Side-chain substitutions in a minibinder against a SCO1/SenC/PrrC family protein

Target sequence: MNPICRGIVAALLLSGVGTVDAQETRTATTQRAVRLFDRSLVDTNGVPRLFVSEILARGPVLVSFTFTGCTAFCPAADIVMDDVAERLKRRNPGGVRLITLTLDPLTDTPEQLRRERAAFLHPDRTFLTGQPDDVWAVLDGLGVEGGTRQDHDLAFLLIGRGGAGIRTLSGLAGAEELATLAGDLR

Starting binder sequence: DLEEIVKNLFKNAKNFEKFMEKQFKKSDNPKKSEKALKKFREKLKKISKFAKKAVDKSDDDDDDDEKIVKEIKKELKKMMLELLDGYFELQKQ

Folding the sequences together gives this model.
């Protein structure tokens, strides 16, 4: 029995942290069964917009999420979305809408959301809230957990015109990758 | 409402820093991670001093306030994008 061989095997096992799939923080594109509920959402100016027949019917969208009091993923998502907006201006002007939907419609009235996200009100981004039941239905259909947990998974959804070809990217994604994927939407 | 807007810009930048610190801890390159974060903190300090001075000098001229906010926002965005790019460059190694 060779104790050197056992030591080598033990050392290899200790370095196996990179094989844990739960720690694969790299952006992964997945296709989920989703439902698109045509509920009325409300922008930060109080203007109602139907999710499917108005927003998605107009063209493809890139979706991110936010809530008031989010101190974890939201600041990073905001910077990524702003950079995607700048990149898409050059690649596909006006071809993809950037929307950010609240996870907490109870707190995030249009006025509250406008105050909290004033620094990130980009002309090409639309921030959306609505009546709680409408927002909950849209989130549930998208397979997104609502609420104010700081450990929410960072996610982006790529949705083609009319809801075609829905893809989810989980985790921190680079703006170049997102802009490329969004620019390929139809 | 200049002071409140600027305060929220820096609150957001500080929260961004904390989030990125957690991402860098998952990295296999702690020396370069610490260097990138230290550089970001130093720049944030400098911009914060400039912003405080600019807010204190403001006389509620809406045109001047808008220009101050725009410039601070531009610099903070530039810094945050640089930190993000640095993170993704380390992930390639």
């Amino acid at each position: 029995m060779n104790p050197i061989c056992r030591g080598i095997v033990a050392a290899l096992l200790l370095s196996g942290v990179g094989t844990v799939d739960a720690q694969e923080t790299r952006t992964a594109t997945t296709q989920r069964a989703v439902r698109l509920f045509d509920r009325s959402l409300v922008d930060t100016n109080g203007v109602p917009r139907l999710f499917v027949s108005e927003i998605l019917a107009r063209g493809p969208v890139l979706v991110s999420f936010t809530f008031t009091g989010c101190t974890a993923f939201c600041p990073a998502a905001d910077i990524v979305m702003d950079d995607v907006a700048e990149r898409l201006k050059r690649r596909n002007p006006g071809g993809v809408r950037l929307i950010t939907l609240t996870l907490d419609p109870l707190t995030d009235t249009p006025e509250q959301l406008r105050r909290e996200r004033a620094a990130f009100l980009h002309p090409d981004r639309t921030f959306l809230t609505g009546q709680p039941d409408d927002v909950w239905a849209v989130l549930d259909g998208l397979g997104v957990e609502g609420g104010t947990r700081q450990d929410h998974d960072l996610a982006f959804l790529l949705i083609g015109r009319g809801g075609a070809g829905i893809r989810t990217l989980s985790g921190l994604a680079g703006a170049e990758e997102l802009a490329t994927l969004a620019g390929d939407l139809r | 409402d200049l002071e409140e807007i600027v305060k929220n810009l820096f609150k957001n930048a500080k929260n961004f820093e904390k989030f990125m610190e957690k991402q860098f801890k998952k990295s296999d390159n702690p020396k370069k991670s610490e260097k990138a974060l230290k550089k970001f903190r130093e720049k944030l300090k400098k911009i914060s001093k400039f912003a405080k001075k600019a807010v204190d000098k403001s006389d509620d001229d809406d045109d001047d306030d808008e220009k101050i906010v725009k410039e601070i926002k531009k610099e903070l965005k530039k810094m945050m994008l640089e930190l993000l790019d640095g993170y993704f460059e380390l992930q390639k190694q």

The target was a cytochrome oxidase Cu insertion factor (SCO1/SenC/PrrC family) from Methylobacteriaceae. All structures and binding effects described here were model predictions, and experiments might show otherwise.

The 93-residue binder met a largely nonpolar site through helices 1 and 3. From helix 1, F16 and F19 covered target A72, F73, P75 and A76. From helix 3, M80, L81 and L84 gathered around target I79, while K77 formed a salt bridge with target D82. Both helices touched the target loop residue L172. Each trial was compared with the baseline, the best design up to that point.

Trial 1. N15L/L84Y replaced an asparagine in helix 1 that touched target T71 and a leucine in helix 3 that touched target I79 and L172. By prediction, this was probably a neutral change, and the baseline stood. L15 still met target T71, while Y84 lay against target V80, L172 and A173 and hydrogen-bonded to the A173 backbone. These gains may have been offset by the loss of its I79 contact and of binder M20's contact with target L172.

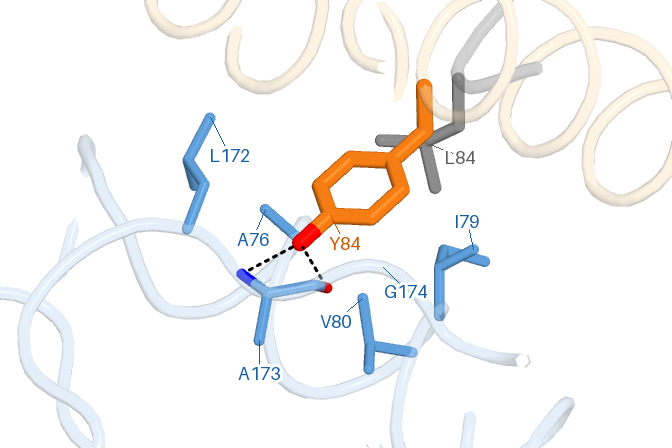
L84Y is shown near target I79, V80, L172 and A173, with the old side chain gray, the new one orange and target residues blue. Only one of the repeated predictions is pictured each time, with dashes for its possible hydrogen bonds; the text follows the consensus of the predictions, so the two can differ.

Trial 2. K73G removed a helix 3 side chain that rested on target A119. With this substitution, predicted binding came out stronger than for the baseline, and G73 was carried forward. The glycine only grazed target L121, but the binder shifted, bringing its V69 onto target F120 and its D85 near the similarly charged target D83, while its L84 left target I79. Lysine may have been a poor match for this nonpolar patch.

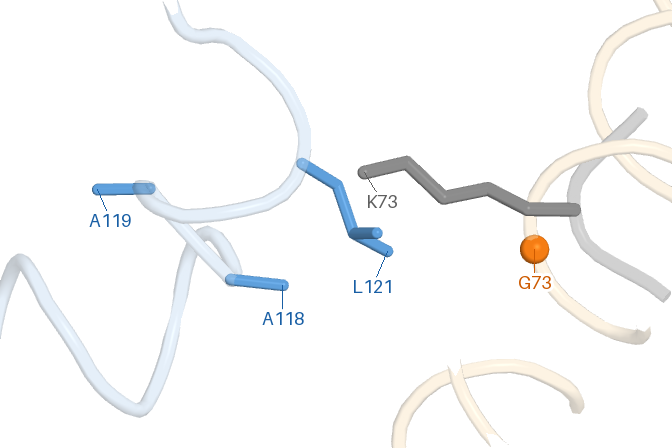
K73G is shown beside target A118, A119 and L121.

Trial 3. E4R/N15R/Q23R/F88P put three arginines in helix 1 and a proline in helix 3. In the baseline, E4 had no persistent partner, N15 touched target T71, Q23 touched target L172, and F88 covered target L172, A173 and G174. Predicted binding of the target deteriorated sharply, and the set was discarded. No reliable complex emerged. Proline probably disturbed the helix as well as removing an aromatic contact, but the arginines may also have contributed.

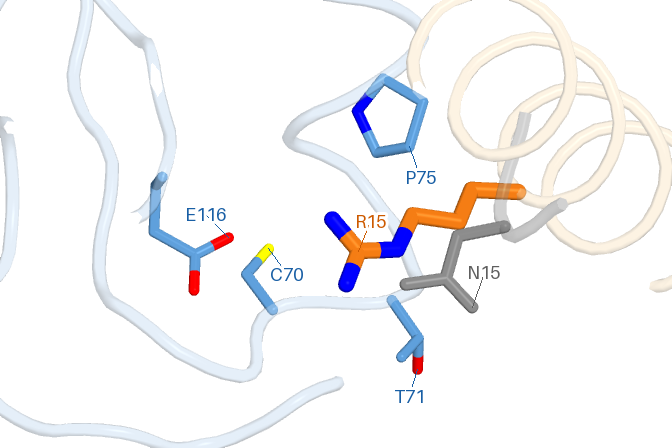
N15R is shown with target C70, T71, P75 and E116.

Trial 4. Q23R/L84A altered a residue in each binding helix, both in contact with target L172. The prediction was that this was probably a much worse binder, and it was dropped. The binder could not be placed with confidence. Alanine may have left a gap, or arginine may have brought charge too near the target leucine; the trial did not separate these possibilities.

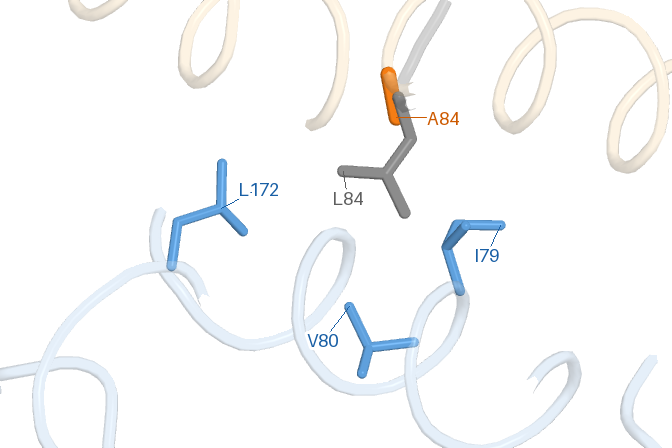
L84A is shown opposite target I79, V80 and L172.

Trial 5. K7E reversed the charge of a helix 1 residue that made no lasting contact with the target. With K7E, computed binding came out about equal to the baseline, which was retained. The glutamate also found no partner, suggesting that charge mattered little here.

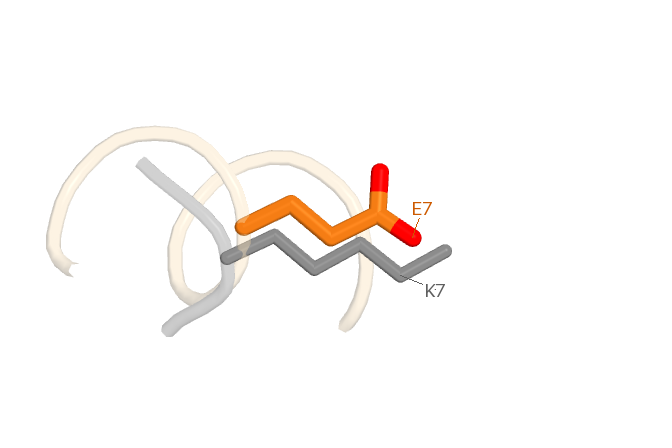
K7E is shown, with no target residue near enough to draw.

Trial 6. K77L/M80W replaced the helix 3 lysine paired with target D82 and the methionine lying on target I79. Modelled binding after these substitutions deteriorated greatly, and neither was kept. There was no dependable bound structure to inspect. Leucine could not form the salt bridge, and a rigid tryptophan may not have fitted where flexible methionine had, so either could have been responsible.

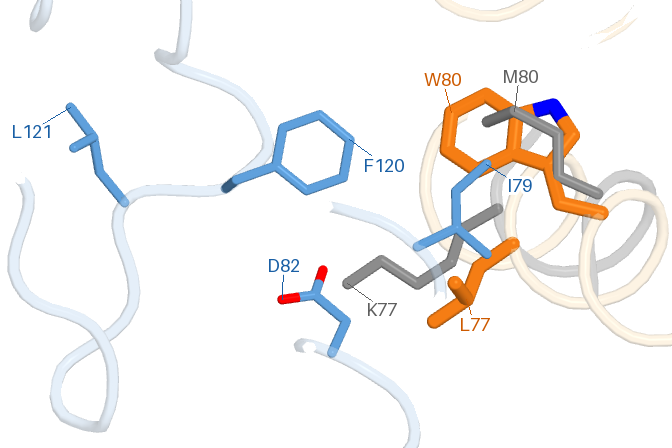
K77L/M80W is shown with target I79, D82, F120 and L121.

Trial 7. N8R/N15Y/K18N/S27N changed four helix 1 residues, of which only N15, beside target T71, consistently touched the target. The result was predicted to be a better binder and became the baseline. Y15 lay against target T71, R8 brushed target R115 and E116, and N18 and N27 made no steady contact. Binder V69 also reached target L121. The tyrosine ring may have covered the threonine more fully, although no single substitution could be credited.

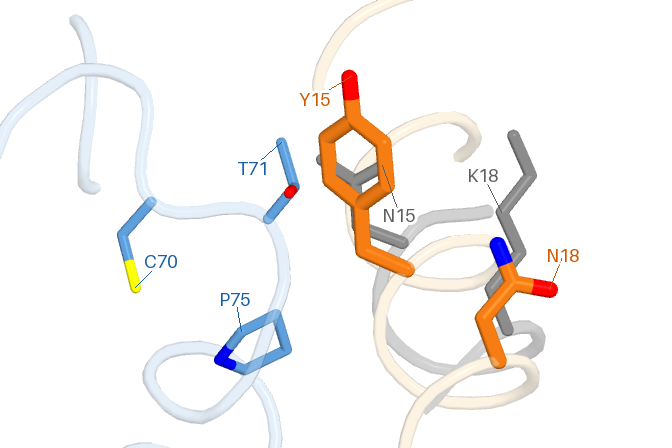
N15Y/K18N is shown with target C70, T71 and P75.

Trial 8. N12K lengthened a helix 1 side chain that sat against target P75 and gave it a positive charge. Predicted binding came out level with the baseline, so N12 stayed. K12 met target F120 instead, as did binder L76 and K77. Binder L9 gained target A119, while binder V69 lost target L121. The contacts appeared to have been redistributed without net benefit.

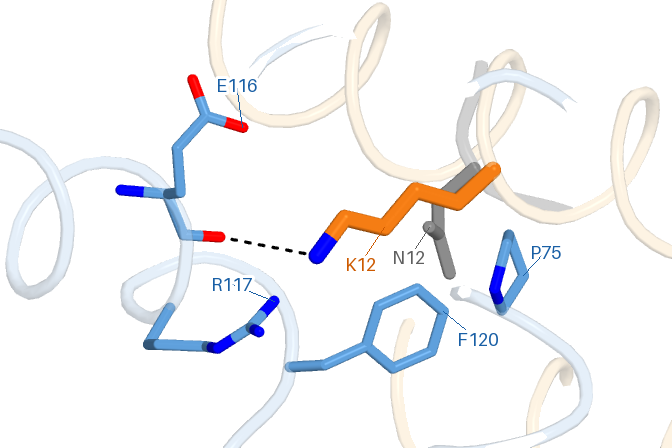
N12K is shown among target P75, E116, R117 and F120.

Trial 9. G73W/L81I changed the helix 3 glycine that skimmed target L121 and a leucine that touched target I79 and D83. Predicted binding of the target improved, and both substitutions were carried forward. W73 nestled against target I79, L121 and H122 and hydrogen-bonded to the L121 backbone. I81 kept only target D83, and binder L84 gained target V80. Tryptophan offers both a broad nonpolar face and a hydrogen-bond donor, which plausibly suited this patch, but its effect was not separated from that of L81I.

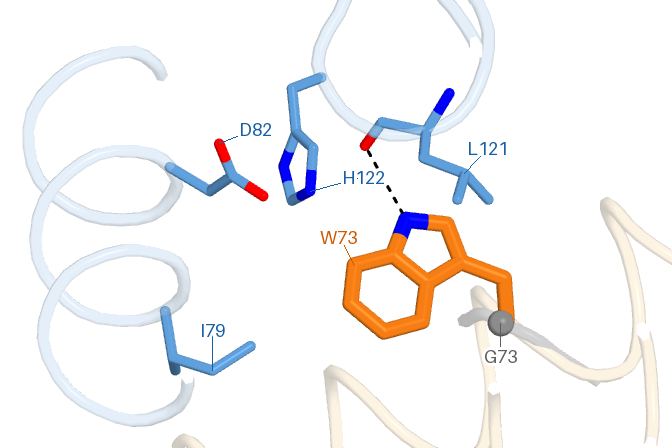
G73W is shown with target I79, D82, L121 and H122.

Trial 10. F19L/W73H made two binder side chains smaller. F19 had touched target A72, F73, A76, L154 and L172, and W73 had made the contacts just described. By prediction, this was probably a far worse binder, and it was set aside. No trustworthy binding arrangement was found. A loss of nonpolar surface from both helices was a likely cause, though the share of each was unknown.

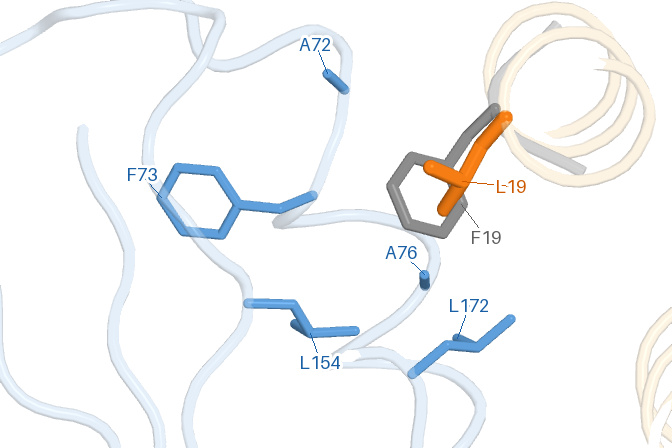
F19L is shown with target A72, F73, A76, L154 and L172.

Trial 11. R8L/Q91R changed residues in helices 1 and 3 that lightly touched target R115 and R26, respectively. With this pair, computed binding came out about the same, and the baseline was unchanged. L8 grazed target R115, E116 and A118, R91 grazed target L172, and binder V69 lost target F120. Both substituted positions seemed too peripheral to matter much.

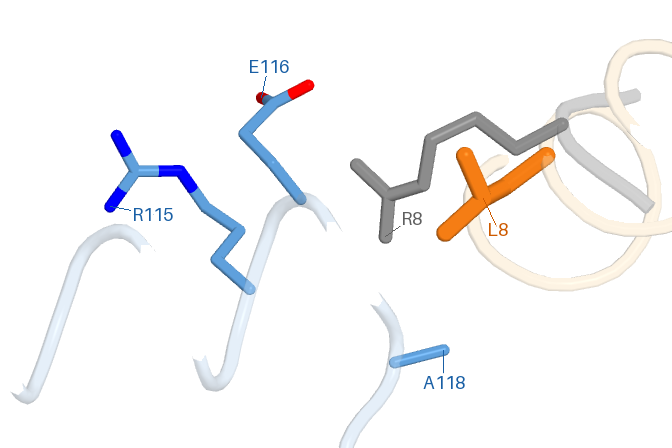
R8L is shown near target R115, E116 and A118.

Trial 12. D85E extended an acidic helix 3 side chain that lay close to target D83. Predicted binding of the target remained comparable, and D85 was retained. E85 formed a salt bridge with target R87 but stayed near the negative charge of target D83, and binder W73 lost its backbone hydrogen bond. The gain and the loss may have cancelled.

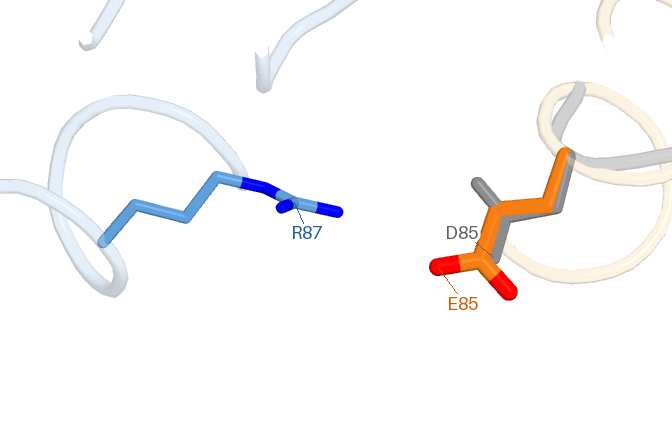
D85E is shown with target R87.

Trial 13. Y87E exchanged a helix 3 aromatic ring, resting on target L172, for an acidic side chain. This was predicted to be a worse binder and was not kept. E87 still touched target L172, but binder F19 no longer did. Binder W73 traded its hydrogen bond to target L121 for one to target D82. A new salt bridge from binder K77 to target E86 and contact between binder I81 and target I79 apparently did not compensate. Glutamate probably disrupted the nonpolar cluster around target L172.

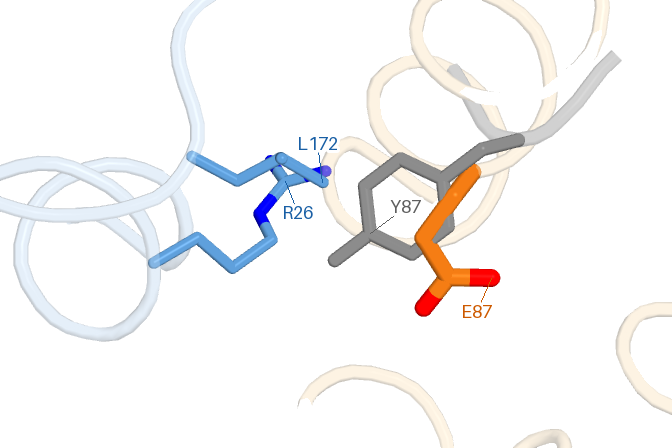
Y87E is shown beside target R26 and L172.

Trial 14. L9I/F19A/K70R/F88L affected both binding helices. L9 had touched target L121, F19 had filled the patch between target A72 and L172, K70 had brushed target F120, and F88 had covered target L172 through G174. Modelled binding came out much weaker than for the baseline, and the set was rejected. I9 kept its contact and R70 settled onto target F120, but A19 reached only target A72, and L88 scarcely met the target loop. Binder W73 and L84 both lost target I79. Removal of the two phenylalanine rings was the likeliest explanation, though neither was tested alone.

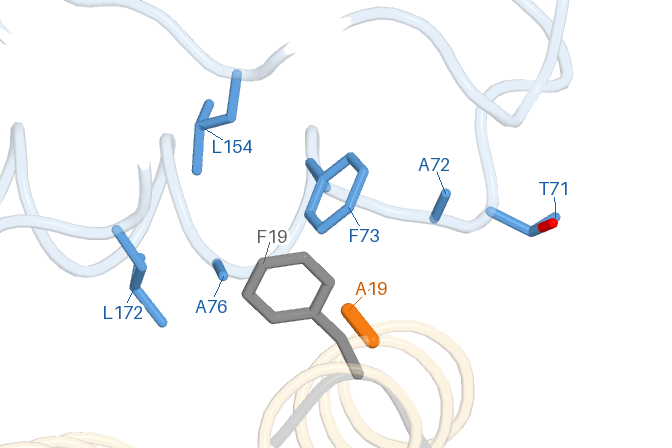
F19A is shown with target A72, F73, A76, L154 and L172.

Trial 15. M20K/F88L replaced the helix 1 methionine on target L172 and the helix 3 phenylalanine over target L172, A173 and G174. Predicted binding of the target deteriorated severely, and the baseline stood. The binder had no well-defined position on the target. A charge beside the target leucine, reduced coverage of the loop, or both could have accounted for this.

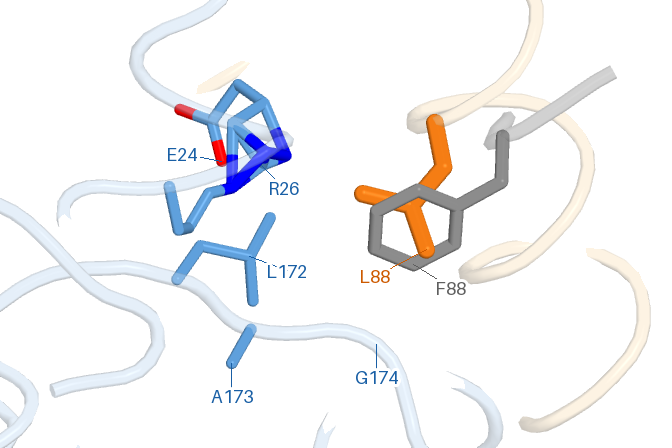
F88L is shown with target R26, L172, A173 and G174.

The best design overall came from trial 9. It differed from the start by N8R/N15Y/K18N/S27N/K73W/L81I, had a confidently modelled interface, and was predicted to bind far better than the starting binder.

Final binder sequence: DLEEIVKRLFKNAKYFENFMEKQFKKNDNPKKSEKALKKFREKLKKISKFAKKAVDKSDDDDDDDEKIVKEIWKELKKMMIELLDGYFELQKQ

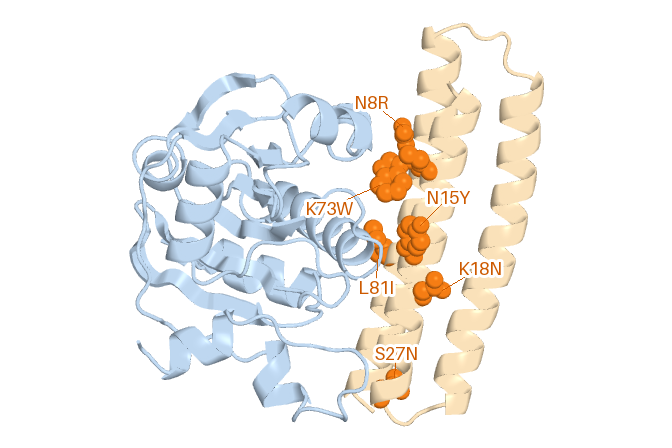
The final complex is shown with the target pale blue, the binder pale orange and the side chains that differ from the start as orange spheres.

Taken together, the predictions favored broad nonpolar coverage of this target. In binder helix 1, this meant aromatic F16 and F19 over the surface around target A76. Around target L172, it meant uncharged M20, Q23 and L84 together with aromatic Y87 and F88 on the binder. The best design also placed W73 between target I79, L121 and H122, flexible M80 on target I79, positive K77 opposite target D82, and Y15 on target T71. Most of these preferences were inferred from contacts or grouped substitutions, although the advantage of tyrosine over glutamate at binder position 87 was seen in isolation.

The predictions disfavored designs that brought charged side chains against target L172, reduced binder F19 or F88, or combined loss of the K77 salt bridge with added bulk at binder position 80. Changes confined to the periphery made little predicted difference, and an extra hydrogen bond or salt bridge was not enough by itself when other contacts were lost.